User: The target is a carrier domain-containing protein from Nocardia asteroides: MTHAELVSKLVEILGEVTEGAVPPNVDTTGPQSIRALKLTSVKLLAFMVEVEDVLGIEWDDDMAPDTTASFEALAGYIYRQQQEAGAR

The starting binder is a nanobody: QVQLVESGGGLVQTGGSLRLSCAASGRTFSIRAMGWFRQAPGKEREFVSSIFKILGLTFYANSVKGRFTISRDNAKNTVYLQMNSLKAEDTAVYYCAAQTRRPSPGDPFVGYDYWGQGTQVTVSS

Predicted starting complex, target first:
């Protein structure tokens, strides 16, 4: 998937996990676009688990803390991991 | 195959503290979360606390919030439960558990498929 397609998919999943509290037109720009949403730990966990399931990926143990701060950073991490899975 | 070994249980007076440890071995790469459960005599086993691989997210039963702290040493595949301000109601066998199955979103209490043998915690007046 492209980076832009990944951002769109992340917004879709987050909307489902938050039961519509995060709308499809959420601002995905900037380095804090996810952190600014102030998700509860339960909703953040549910989001990350669903992303793993939907995209068939696995989060690294040493994932940088800022990776989940924004849609752009998280999509970039997923994009890179999809490239590495192809090489494995 | 994951093996879990608890330690640190014992007898302590009300208001005291204990620290439980759970060391994981075997296929530890498959562990998604580790948690603590407890069972008092004649009661159902209940959730106490958990820590997830994902972001190190932690969860607590309402009855222990503010008194118990879960932590993880990633290098040792070990989780700890620091129990402070202990009450008689905390008397139970404490079990370490590991989640290796993919959980349904929104329910961090399911999918625990490996269990330790338990360690007794007794809180006396």
């Amino acid at each position: 998937m492209t980076h832009a397609e990944l951002v769109s998919k992340l917004v879709e999943i987050l909307g489902e996990v938050t039961e519509g509290a995060v709308p499809p037109n959420v601002d995905t720009t900037g380095p804090q676009s996810i952190r600014a949403l102030k998700l509860t730990s339960v909703k953040l966990l549910a989001f990350m688990v669903e992303v793993e399931d939907v995209l068939g990926i696995e989060w690294d143990d040493d994932m940088a803390p800022d990776t989940t701060a924004s849609f752009e950073a998280l999509a970039g991490y997923i994009y890179r991991q999809q490239q590495e899975a192809g090489a494995r | 195959q994951v093996q879990l070994v608890e330690s640190g249980g014992g007898l302590v007076q009300t208001g005291g503290s204990l620290r439980l440890s759970c060391a994981a071995s075997g296929r530890t790469f498959s562990i998604r979360a580790m948690g603590w459960f407890r069972q008092a005599p004649g009661k159902e086993r209940e959730f106490v606390s958990s820590i997830f691989k994902i972001l190190g997210l932690t969860f607590y039963a309402n009855s222990v919030k503010g008194r118990f702290t879960i932590s993880r040493d990633n290098a040792k595949n070990t989780v700890y439960l620091q129990m402070n301000s202990l009450k008689a109601e905390d008397t139970a066998v404490y079990y370490c558990a590991a989640q290796t199955r993919r959980p349904s979103p929104g329910d961090p209490f399911v999918g625990y498929d490996y269990w330790g043998q338990g360690t007794q915690v007794t809180v006396s007046s």

Where do they meet?

Advisor: On a largely helical patch of the target, from Ser41 to Asp53, with neighbours including Trp59, Asp61 and Thr68. The binder's CDR2 covers the hydrophobic Leu44, Leu45 and Met48, CDR3 reaches Val49 and Glu50, and binder Arg32 and Lys53 form salt bridges with target Glu52 and Asp61, respectively. Numbering is sequential along each chain, not an antibody scheme. All structures and binding changes here are computed, not measured.

User: Binder Phe52 in CDR2 rests on target Leu45. Does F52L strengthen or weaken the complex?

Advisor: It is predicted to weaken it greatly, and no reliable pose emerges. Leucine is still hydrophobic, but probably cannot replace the broad aromatic face against Leu45. The starting design remains the baseline.

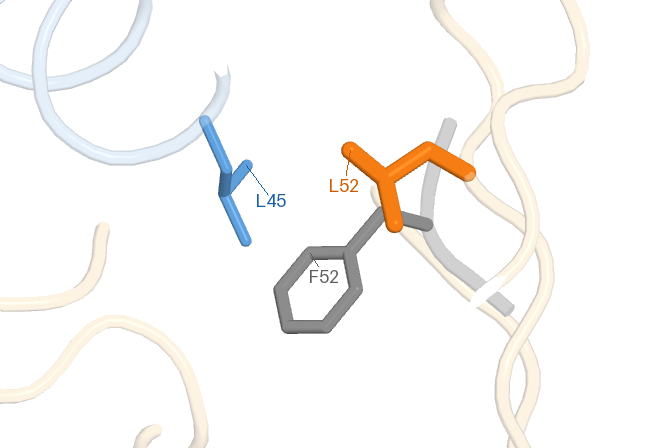
F52L beside target Leu45, with the old side chain in gray, the new one in orange and target residues in blue. Here and below, any dashes link polar atoms that lie close in one sampled model; the text counts only contacts that most of the models share.

User: Arg102 in CDR3 only grazes target Glu52, Asp53 and Ile57. Is the binder improved by R102W?

Advisor: It appears not; predicted binding worsens, and the placement is uncertain. Even with little direct contact, a positive charge may help beside two acidic residues, which tryptophan cannot complement.

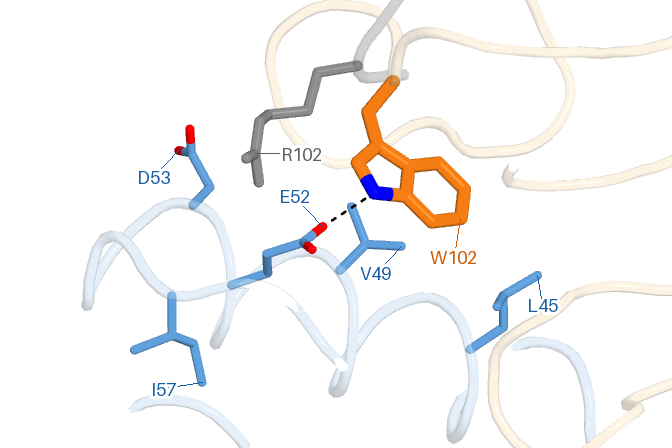
R102W with target Val49, Glu52, Asp53 and Ile57.

User: Binder Arg32 in CDR1 pairs with target Glu52, and Leu55 in CDR2 sits against target Leu44 and Thr68. I'm worried R32H/L55F might wreck binding. Should I be?

Advisor: Yes, binding is predicted to worsen, with no dependable pose. Mostly neutral histidine could forfeit the salt bridge, and phenylalanine could crowd its neighbours, but this variant cannot separate the two.

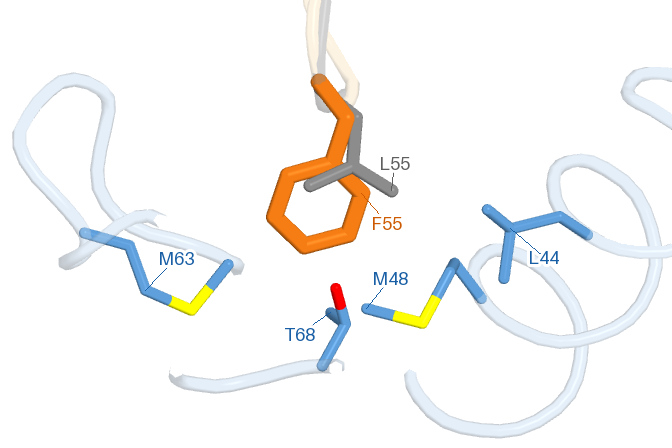
The L55F mutation with target Leu44, Met48, Met63 and Thr68.

User: How does L55V, at that same contact with Leu44 and Thr68, alter recognition of the target?

Advisor: Predicted recognition worsens, and the complex has no clear arrangement. Valine is shorter and branches next to the backbone, so it may fall short of the surface leucine reaches.

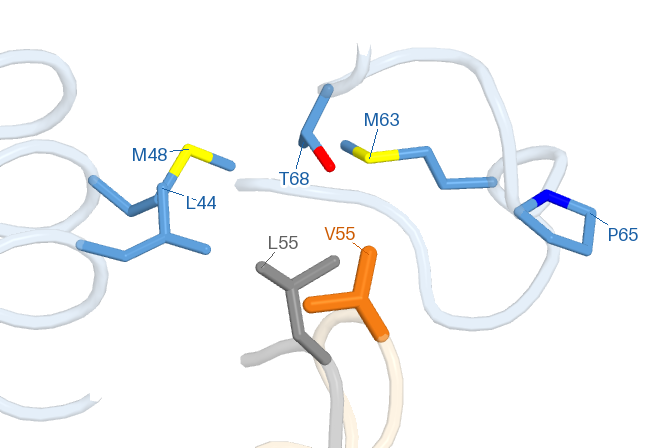
L55V with target Leu44, Met48, Met63 and Thr68.

User: Does L55K, putting lysine where leucine meets Leu44 and Thr68, strengthen or weaken the complex?

Advisor: It weakens the modelled complex sharply, leaving no trustworthy pose. The target has acidic residues elsewhere, but this spot is mostly nonpolar, and burying a charge without a partner is likely costly.

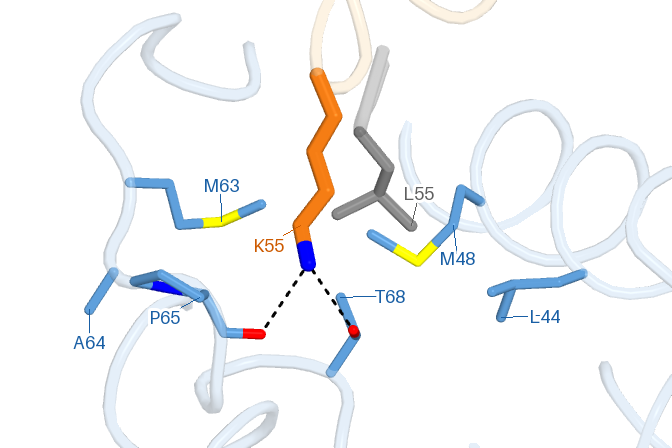
L55K with target Leu44, Met48, Met63 and Thr68.

User: Back to binder Phe52, lying on target Leu45. Is the binder improved by F52Y?

Advisor: It appears not; predicted binding is about the same. Tyr52 keeps the Leu45 contact, and binder Pro108 now also presses on Leu45. Set beside F52L, this suggests the ring matters and a hydroxyl is tolerated. The baseline keeps Phe52.

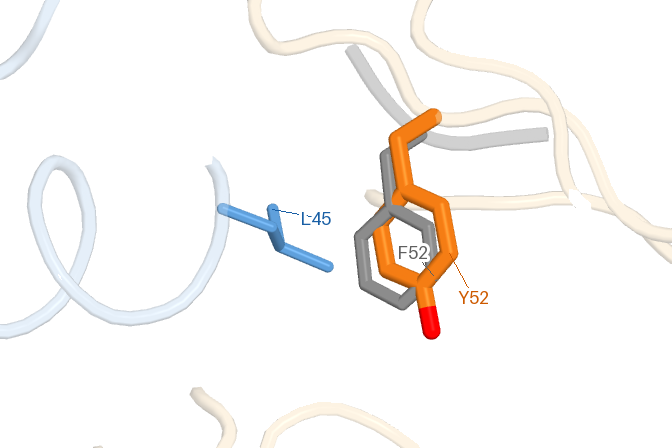
F52Y beside target Leu45.

User: I'm worried about L55F alone, replacing the leucine against target Leu44 and Thr68. Should I be?

Advisor: Yes, binding is expected to worsen, and the pose is unresolved. A rigid ring may fit this space poorly. L55F is thus harmful by itself in the predictions, while the effect of R32H remains unknown.

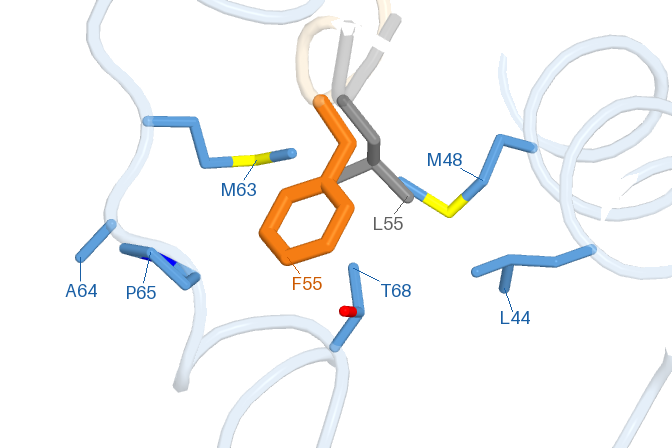
L55F with target Leu44, Met48, Met63 and Thr68.

User: How does L55I alter recognition, given the same starting contacts with Leu44 and Thr68?

Advisor: Computed recognition worsens, again without a reliable pose. Isoleucine matches leucine in size but branches earlier. With smaller, larger and charged replacements also faring worse, the site seems to select leucine's particular shape.

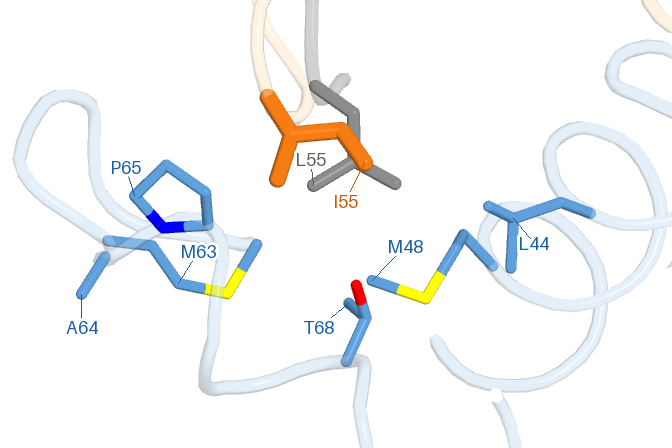
L55I with target Leu44, Met48, Met63 and Thr68.

User: Binder Phe59 in CDR2 covers target Ser41, Val42 and Leu45, while Arg102 brushes Glu52, Asp53 and Ile57. Does F59S/R102H strengthen or weaken the complex?

Advisor: It is predicted to weaken it severely, with no convincing placement. Serine removes a large hydrophobic surface and histidine gives up most of the positive charge. Either or both could be responsible.

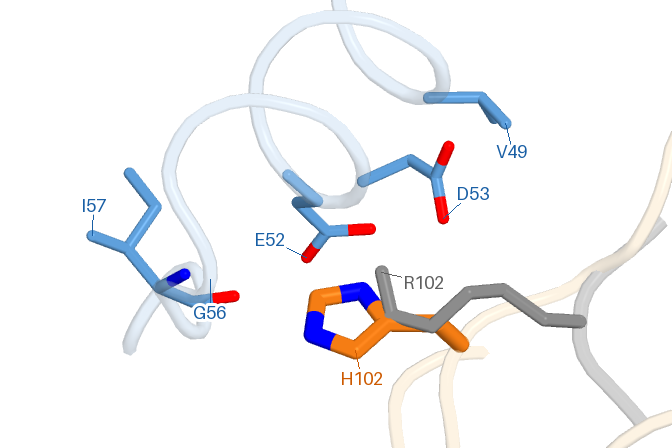
The R102H mutation with target Val49, Glu52, Asp53 and Ile57.

User: Pro105 in CDR3 leans on target Glu50. Is the binder improved by P105A?

Advisor: It appears so; predicted binding improves. Ala105 makes only light contact with target Ala46 and Val49, so the contacts don't explain the gain. Removing proline's backbone constraint may let the loop settle better. P105A joins the baseline.

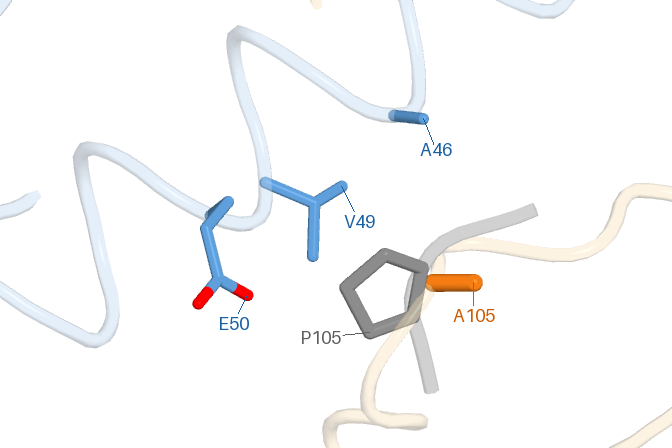
P105A with target Ala46, Val49 and Glu50.

User: I'm worried F59Y might wreck binding, since binder Phe59 lies over target Ser41, Val42 and Leu45. Should I be?

Advisor: Yes, predicted binding falls steeply, and no credible pose remains. The added hydroxyl may clash or be buried without a hydrogen-bond partner. The swap tolerated at binder position 52 evidently does not transfer here.

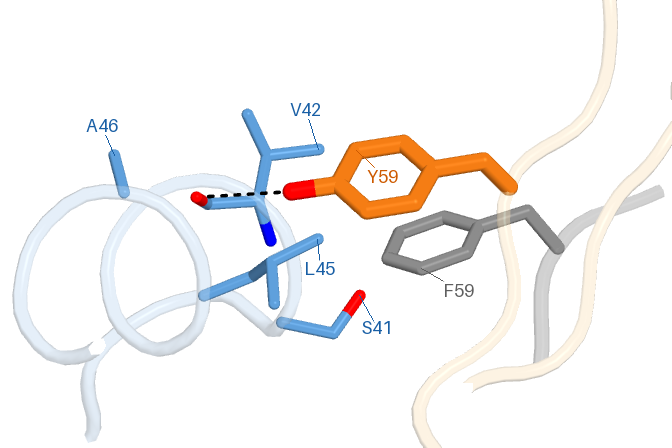
F59Y with target Ser41, Val42, Leu45 and Ala46.

User: Phe52 and Leu57, both in CDR2, touch target Leu45. How does F52Y/L57I alter recognition?

Advisor: Modelled recognition worsens. Tyr52 stays on Leu45 and Ile57 reaches both Leu44 and Leu45, but binder Ile54 loses Leu45 and binder Leu55 loses Leu44. Isoleucine may disturb the loop's packing, though F52Y was neutral only on the earlier baseline, so the blame is uncertain. Neither mutation is kept.

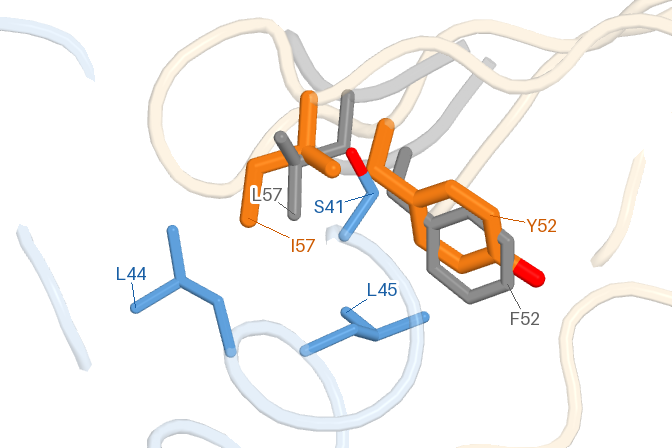
L57I and F52Y with target Ser41, Leu44 and Leu45.

User: Pro108 in CDR3 makes only glancing contact with target Leu45. Does P108L strengthen or weaken the complex?

Advisor: It is predicted to strengthen it. Leu108 lies against Leu45, Ala46 and Val49, probably filling hydrophobic space that proline leaves open. Binder Leu55 gains target Met48 and binder Ala105 settles onto Ala46, although Arg32 loses its salt bridge to Glu52. The baseline now carries P105A/P108L.

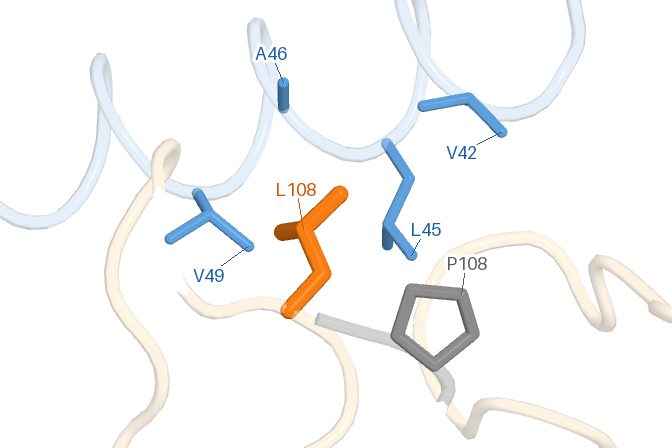
P108L with target Val42, Leu45, Ala46 and Val49, the old binder overlaid on the new pose.

User: In this baseline, binder Arg102 forms a salt bridge with target Asp53. Is the binder improved by R102L?

Advisor: It appears not; predicted binding becomes far worse. Leu102 touches target Val49, Glu52 and Asp53, but the salt bridge is gone and binder Leu55 loses Met48. Nonpolar contact seems a poor substitute for charge pairing here.

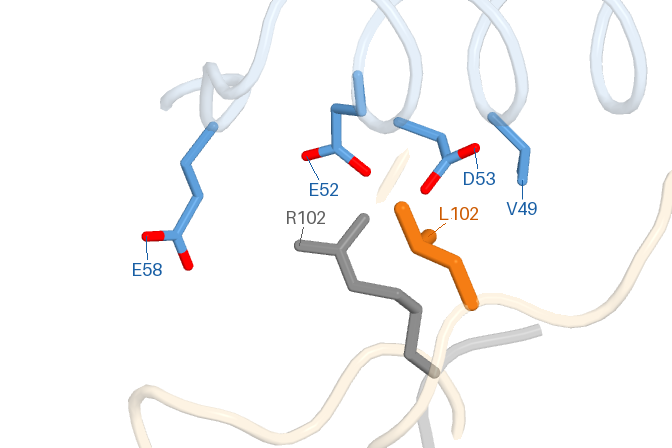
R102L with target Val49, Glu52, Asp53 and Glu58.

User: R102N puts a polar residue in place of the arginine paired with Asp53. Should I worry about binding?

Advisor: Yes, a large loss is predicted. Asn102 holds no lasting contact with the target, and binder Leu55 again loses Met48. Every replacement tried here lacks arginine's combination of reach and dependable positive charge, which is probably what this acidic patch favors.

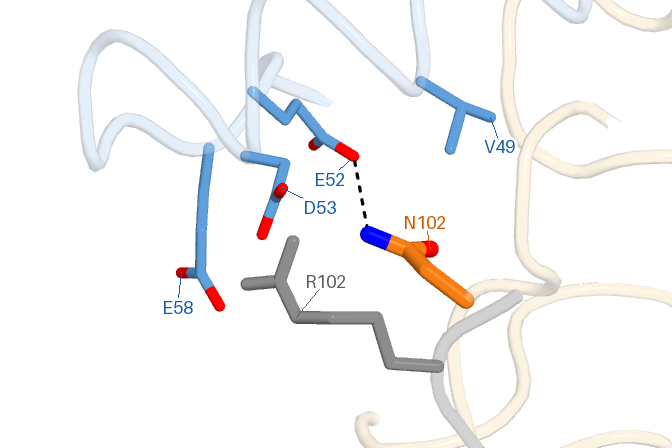
R102N with target Val49, Glu52, Asp53 and Glu58.

User: In CDR3, Ser104 skims target Val49 and Asp53, and Leu108 covers Leu45, Ala46 and Val49. How does S104T/L108I alter recognition?

Advisor: Recognition is predicted to worsen. Thr104 only skims Val49, while Ile108 contacts Val42 and Leu45, giving up Ala46 and Val49. Binder Arg32 regains Glu52, but Leu55 loses Met48. The shifted packing at 108 is a plausible cause, though neither mutation is isolated. The baseline stands.

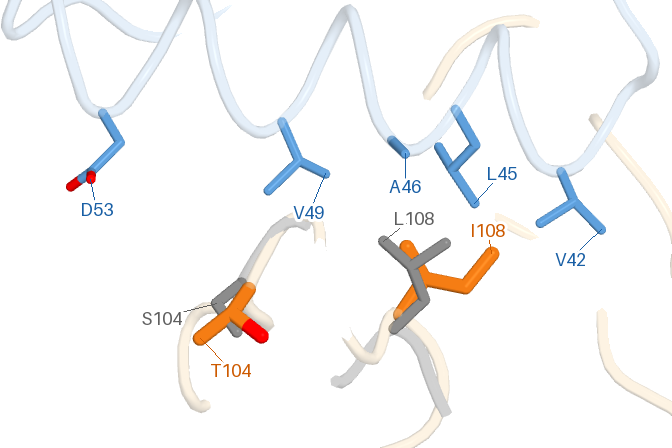
L108I and S104T with target Val42, Leu45, Ala46, Val49 and Asp53.

User: Ala33 in CDR1 and Asp107 in CDR3 have no stable contact with the target. Does A33S/D107N strengthen or weaken the complex?

Advisor: It strengthens the modelled complex, and both mutations enter the baseline. Neither new residue makes a stable target contact, so the reason is unclear. Removing a negative charge could help against an acidic target, or serine could support the loops, but neither can be credited alone.

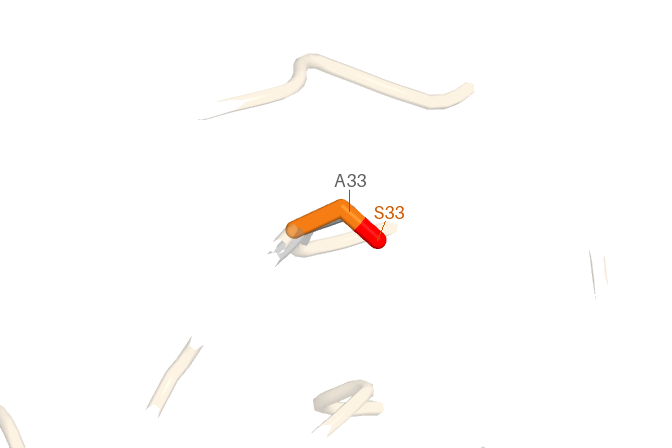
A33S, with no target residue close enough to be drawn.

User: Which design comes out best overall?

Advisor: The one carrying A33S/P105A/D107N/P108L, predicted to bind far better than the start, with a confidently modelled interface: QVQLVESGGGLVQTGGSLRLSCAASGRTFSIRSMGWFRQAPGKEREFVSSIFKILGLTFYANSVKGRFTISRDNAKNTVYLQMNSLKAEDTAVYYCAAQTRRPSAGNLFVGYDYWGQGTQVTVSS

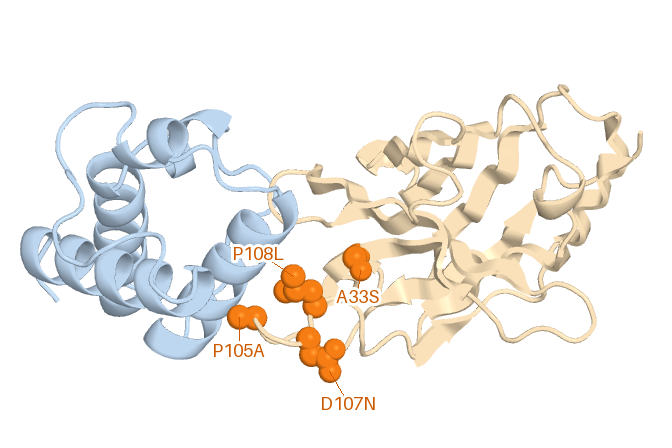
The whole final complex, with the target in pale blue, the binder in pale orange and side chains that differ from the start as orange spheres.

User: So what does this target want from a binder?

Advisor: The predictions favor close hydrophobic packing around target Leu45, flanked by positive charges. In CDR2, that means an aromatic ring at 52, leucine at 55 against target Leu44, Met63 and Thr68, and phenylalanine at 59 over Ser41, Val42 and Leu45. Binder Ile54 and Leu57 complete the cluster, though Ile54 is never varied and Leu57 only in a pair.

In CDR3, they favor leucine at 108 across target Leu45, Ala46 and Val49, alanine over proline at 105, and arginine at 102, which ends up bridging Glu52 and Asp53. Binder Pro103 rests on Val49, Lys53 pairs with target Asp61, and Arg32 now pairs with target Glu58, but their individual worth is untested. Ser33 and Asn107 are favored as a pair.

The predictions argue against losing the ring at 52, adding a hydroxyl at 59, changing shape or adding charge at 55, and removing the charge at 102. Even swapping leucine for isoleucine calls for caution on this surface.